The target is a DRBM domain-containing protein from Marasmiineae.

Target sequence: MPANNANNVGTSGLNNYLQGKNRLDAVSWVESRSGPPNDPTWTMTCKIDGEVRGIGTGSQKHVAKDAAANQVLAYLKG

Starting nanobody (VHH), numbered sequentially along the chain: EVQLVESGGGLVQPGGSLRLSCAASGRTFSISLNGWFRQAPGKGRELVASILYDGSPTYYPDSVEGRFTISRDNAKRMVYLQMNSLRAEDTAVYYCAAVVEEPDGEVSDYWGQGTQVTVSS

Co-folded model of the target and the binder:
Amino acid sequence: MPANNANNVGTSGLNNYLQGKNRLDAVSWVESRSGPPNDPTWTMTCKIDGEVRGIGTGSQKHVAKDAAANQVLAYLKG
Amino acid sequence: EVQLVESGGGLVQPGGSLRLSCAASGRTFSISLNGWFRQAPGKGRELVASILYDGSPTYYPDSVEGRFTISRDNAKRMVYLQMNSLRAEDTAVYYCAAVVEEPDGEVSDYWGQGTQVTVSS
């Protein structure tokens, strides 16, 4: 079975939360890639209403995006 | 640009505590968010704490919730990570990060060189 398929976490969780608030258009993303060529790191920064609310990293963009989304979810639900 | 320098790492026994410091210089008033990340050998870099510039809100993943506390002192241009109840699995290089938001919507992320934390009996 997949390790985690919950709609309440990661990017899907964030999108669901925002869609339920009719605020899906509030989210935007900035990506970058850094680190040594043989061990690159993707960084995803998530903005809500143009303000930085989370940053995530990962070996792939989707991992970094999910990490940032979890931060933003915690911020929005807090 | 922003420069970040970590300090405070070291060797500590399980159950012990360490406080990491991150000194920022340069355009530090432009920082919108700080984070602490860690990377164990052979593993990816993971976020362990983040804090917005105004000191709220904070975020922690489940693996460190209740044990780690991020804080900042903007007058001193410092970000801290208090690590309590340390476990062997907390062994990693810890990196300080700053996210700078430019007026045009561009984002720059800055990273320190890392500080080693080793938890071993």

All structures and effects described here are computed, and none rests on a binding measurement.

The mutation L33->K is predicted to diminish binding sharply. In the starting design, L33 of the binder's CDR1 lies against the target strand at V52, R53 and G54, whereas the lysine variant yields no reliable model of the complex. A positive charge is probably ill suited to a largely nonpolar contact beside an arginine.

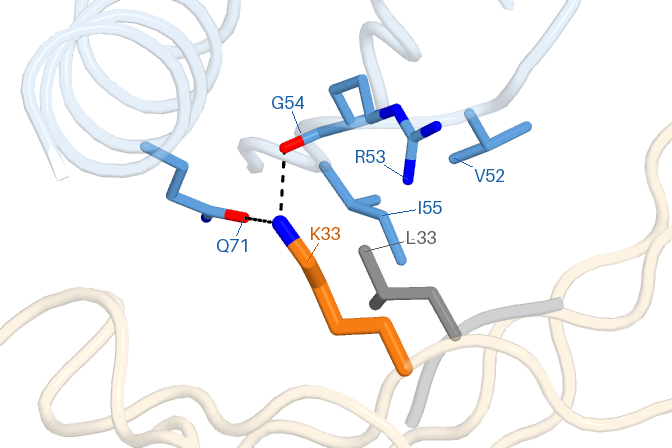
L33->K near target V52, R53, G54, I55 and Q71, with the old side chain in gray, the new one in orange and target residues in blue. Only one of the repeated predictions is pictured each time, with dashes for its possible hydrogen bonds; a bond that most other predictions lack is treated as absent in the text.

Y59->P, in CDR2, is also predicted to diminish binding greatly. The tyrosine rests on N70, Q71 and A74 of the target helix, and with proline the binder cannot be placed with confidence. Proline removes the broad ring and constrains the backbone, either of which could be responsible.

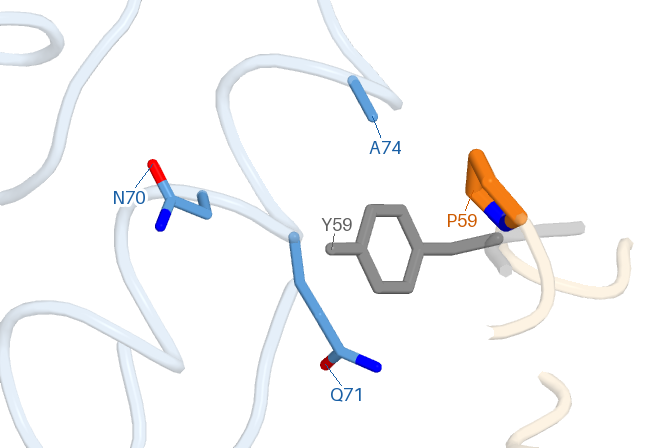
L33's CDR2 neighbour in the interface, position 59, shown as Y59->P beside target N70, Q71 and A74.

With L33->Y, binding is predicted to diminish. No dependable bound arrangement emerges to replace the leucine's contacts with target V52, R53 and G54. Taken with the lysine variant, this suggests that the site prefers a moderately sized aliphatic side chain to a charged or aromatic one.

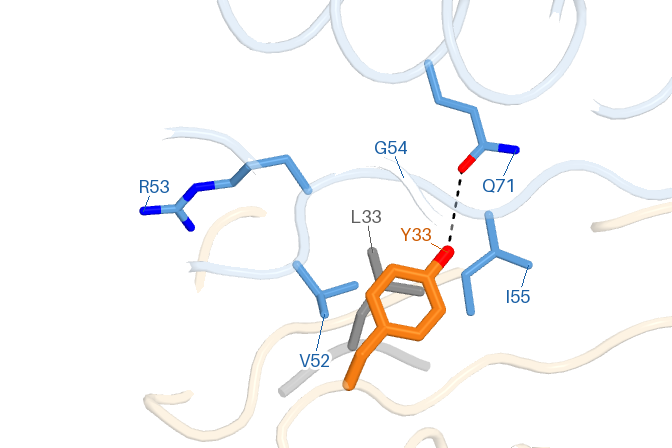
L33->Y with target V52, R53, G54, I55 and Q71.

Y59->Q is predicted to diminish binding, and again the complex is too uncertain for new contacts to be assigned. Glutamine can form hydrogen bonds, but it lacks the flat face that tyrosine presents to target N70, Q71 and A74, which may be what this helix requires.

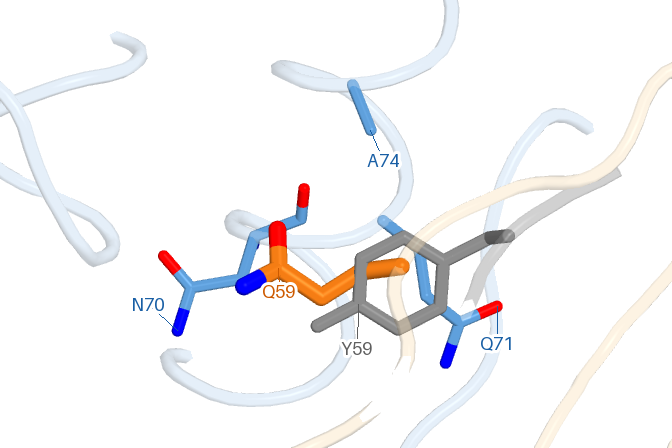
Y59->Q with target N70, Q71 and A74.

For S50->W, the prediction is that binding diminishes steeply. The CDR2 serine forms a hydrogen bond with target Q71, while the tryptophan variant has no well-defined placement. The large indole probably cannot fit where the small hydroxyl meets the helix.

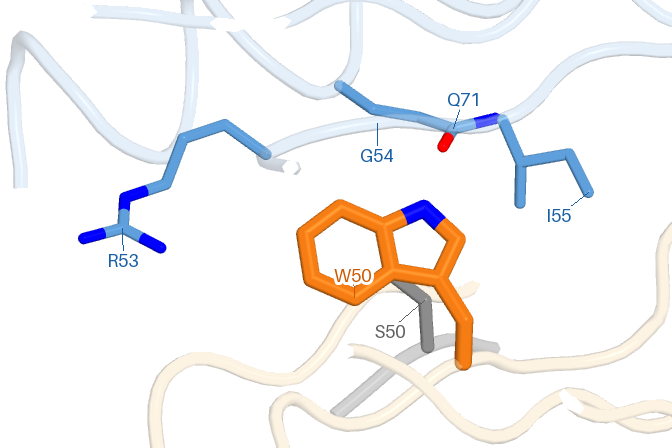
S50->W amid target R53, G54, I55 and Q71.

V107->I, in CDR3, is predicted to boost binding. Valine contacts V30 and T45 on the target's strands, and isoleucine keeps these while extending to K47. Elsewhere, binder L33 gains contact with target I55, but target K47 loses its salt bridge to binder E101 and its hydrogen bond to the backbone of binder G105. Fuller nonpolar packing appears to outweigh those polar losses, and this variant becomes the running best.

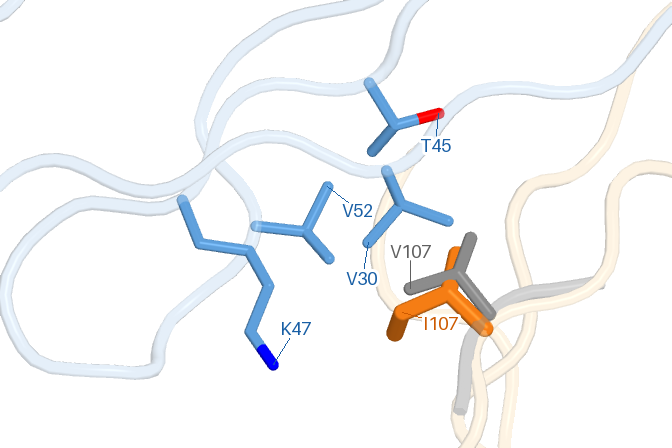
V107->I with target V30, T45, K47 and V52.

Added to that design, P57->R is predicted to boost binding further. The CDR2 proline contacts only target Y75. Arginine retains that contact, forms a hydrogen bond with the Y75 backbone and reaches target G78, while binder F37 picks up target G56. A long hydrogen-bond donor plausibly suits the end of a helix, where backbone carbonyls are exposed. The running best now carries I107 and R57.

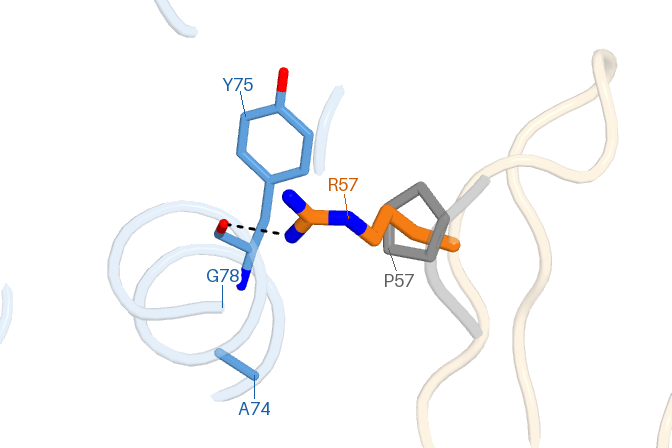
P57->R beside target A74, Y75 and G78.

Y59->M is predicted to diminish binding severely. Methionine still touches target Q71 and A74 but gives up N70, and the contacts of binder F37 with target G56 and binder R57 with target G78 also lapse. Hydrophobic character alone seems insufficient, since a flexible chain covers the helix less fully than the ring does.

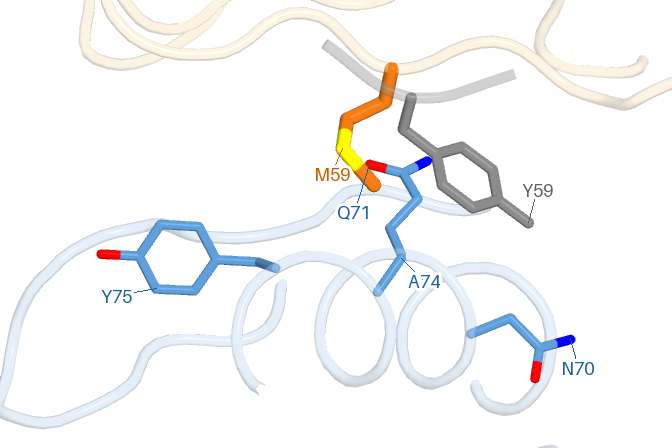
Y59->M with target N70, Q71, A74 and Y75.

E106->S is predicted to leave binding essentially unchanged. Neither side chain at this CDR3 position engages the target consistently. Binder F37 and R57 again lose target G56 and G78, respectively, which suggests that those contacts matter little. The running best keeps E106.

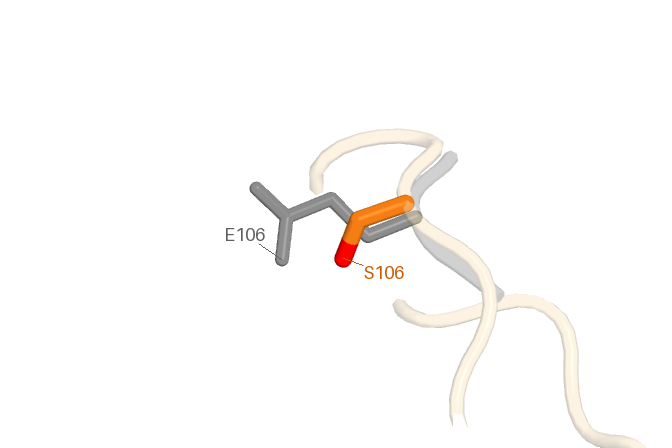
E106->S, with no target residue close enough to be drawn.

With Y59->F, predicted binding stays about level. Phenylalanine preserves the contacts with target N70, Q71 and A74, and binder R57 gains a hydrogen bond to the backbone of target A74. Because proline, glutamine and methionine all fare worse here, the aromatic ring appears to be the important feature and the hydroxyl dispensable. Y59 remains in the running best.

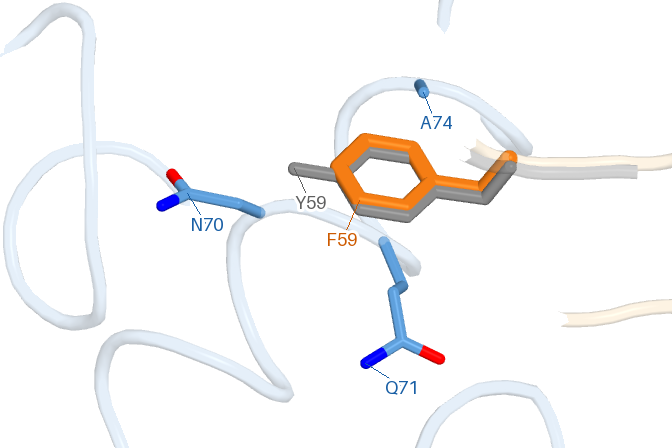
Y59->F against target N70, Q71 and A74.

L52->Y is predicted to diminish binding by a wide margin. The CDR2 leucine contacts both R53 on the target strand and Y75 on the helix. Tyrosine keeps these and adds a hydrogen bond to the R53 backbone, with only the contact between binder F37 and target G56 lost. The contacts do not explain the outcome, although the larger ring may crowd the space between strand and helix.

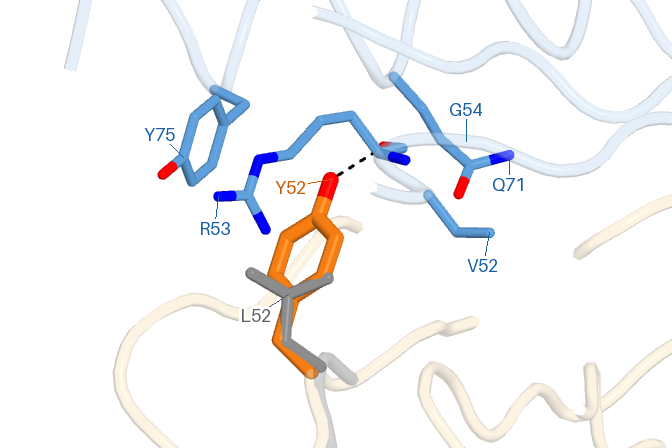
L52->Y among target V52, R53, G54, Q71 and Y75.

V99->Y is likewise predicted to diminish binding strongly. This CDR3 valine meets target V52 and I55 in a compact hydrophobic contact, and its replacement leaves no credible model of the complex. Tyrosine is probably too bulky for a position so close to the strand.

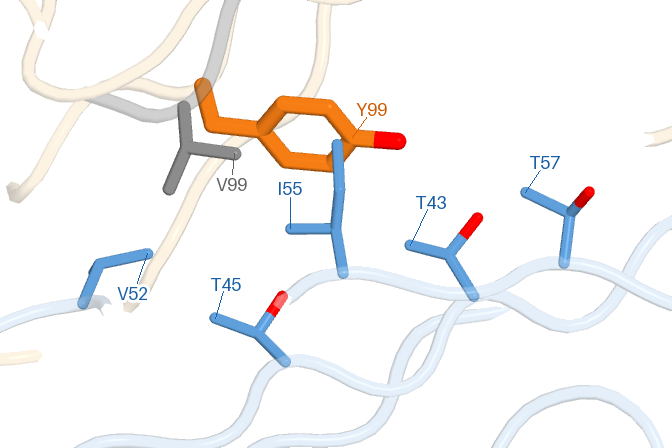
V99->Y with target T43, T45, V52, I55 and T57.

D54->E, in CDR2, is predicted to boost binding. Aspartate makes no lasting contact with the target, whereas glutamate, longer by one methylene group, forms a salt bridge with target R53. Binder R57 also gains a hydrogen bond to the backbone of target A74, and binder F37 loses target G56. The new carboxylate lies near the like charge of target E51, but the salt bridge apparently more than compensates. E54 joins I107 and R57 in the running best.

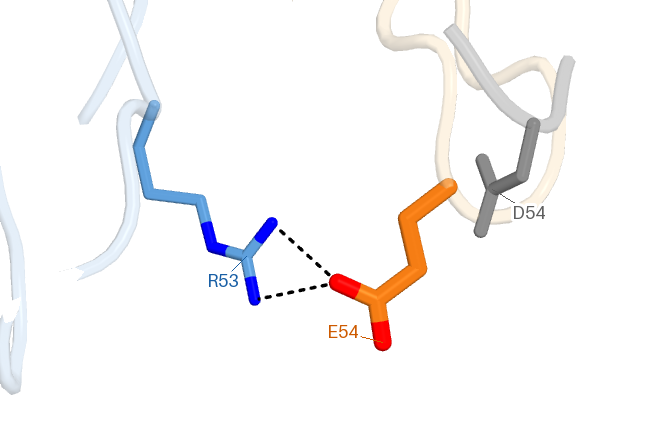
D54->E beside target R53.

The mutation E101->D is predicted to diminish binding. In the running best, this CDR3 glutamate sits near target E51 without a salt bridge. Aspartate remains near E51 and restores the bridge to target K47, and the hydrogen bond between K47 and the backbone of binder G105 returns. However, binder I107 loses the contact it has by now made with target V52. As with V107->I, packing by residue 107 seems to be worth more than the polar bonds to K47.

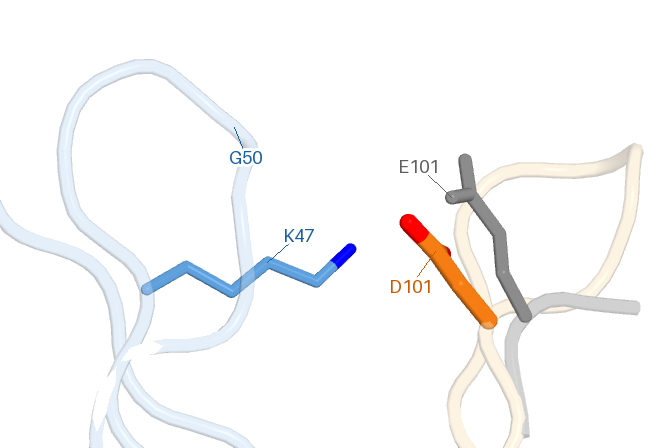
E101->D near target K47 and G50.

S50->V is predicted to diminish binding substantially. The serine's hydrogen bond to target Q71 gives way to marginal contact with I55 and Q71, and binder R57 loses its bond to the target A74 backbone. Since both valine and tryptophan are disfavored, the position probably needs a side chain that is polar as well as small.

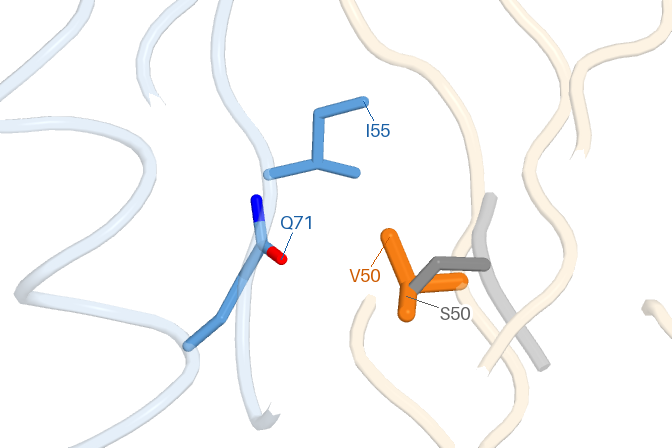
S50->V with target I55 and Q71.

Under R57->N, binding is predicted to diminish greatly. Asparagine still lies against target Y75 but lacks the arginine's hydrogen bond to the A74 backbone, and the salt bridge between binder E54 and target R53 disappears too. Arginine's advantage over both proline and asparagine suggests that its reach, and perhaps its charge, is what suits the helix end.

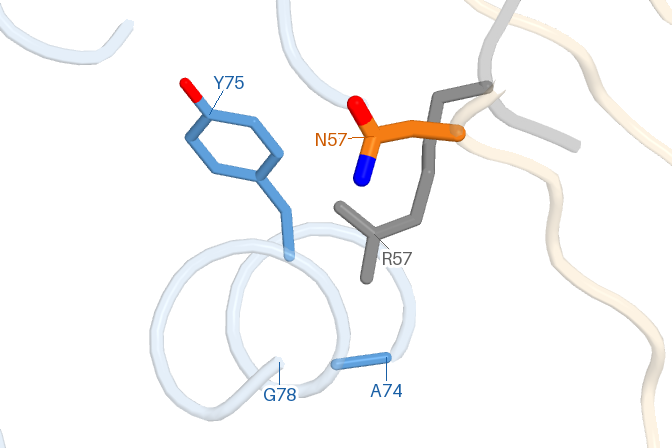
R57->N beside target A74, Y75 and G78.

D109->N, in CDR3, is predicted to diminish binding. In the running best, the aspartate forms a hydrogen bond with target S32 and contacts T43, whereas asparagine only grazes target S32, T43, T45 and I55. Binder E101 regains its salt bridge to target K47, but binder R57 loses its bond to target A74 and binder I107 loses target V52. With size nearly unchanged, the carboxylate is probably the better acceptor for the serine hydroxyl. The running best keeps D109.

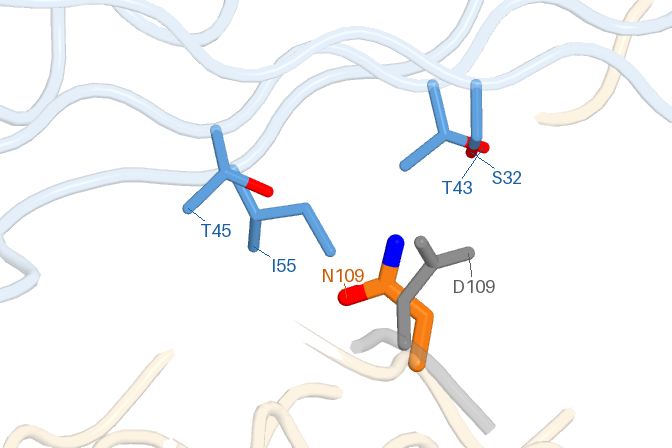
D109->N with target S32, T43, T45 and I55.

The best design overall is D54->E + P57->R + V107->I. Its interface is modelled with confidence, and together the mutations are predicted to boost binding greatly over the starting nanobody.

Final sequence: EVQLVESGGGLVQPGGSLRLSCAASGRTFSISLNGWFRQAPGKGRELVASILYEGSRTYYPDSVEGRFTISRDNAKRMVYLQMNSLRAEDTAVYYCAAVVEEPDGEISDYWGQGTQVTVSS

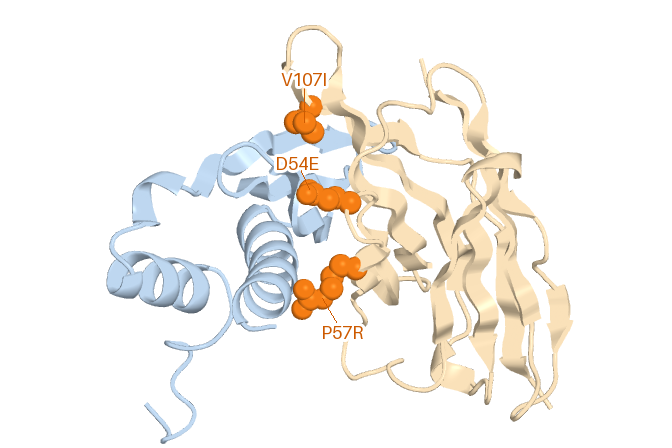
The final complex, with the target in pale blue, the binder in pale orange and the side chains that differ from the start as orange spheres.

On the target's strands, the predictions favor close aliphatic packing. Binder L33 and V99 cover target V52 and I55, binder L52 spans target R53 and Y75, and binder I107 lies across target V30, T45, K47 and V52. Binder S32 and the framework residues F37, R45, L47 and W111 also contribute contacts, although none was varied. Along the target helix, the preference is for a small hydroxyl at binder position 50 to bond with Q71, an aromatic ring at 59 over N70, Q71 and A74, and arginine at 57 to reach the backbone near the helix end. Acidic side chains are favored where they can reach a partner, with glutamate at 54 for target R53 and aspartate at 109 for target S32.

The predictions argue against tyrosine at binder positions 33, 52 and 99, lysine at 33, hydrophobic replacements at 50, loss of the ring at 59, and asparagine at 57 or 109. They also suggest that an added polar bond is no assurance of improvement, particularly a salt bridge to target K47 that comes at the expense of nearby packing.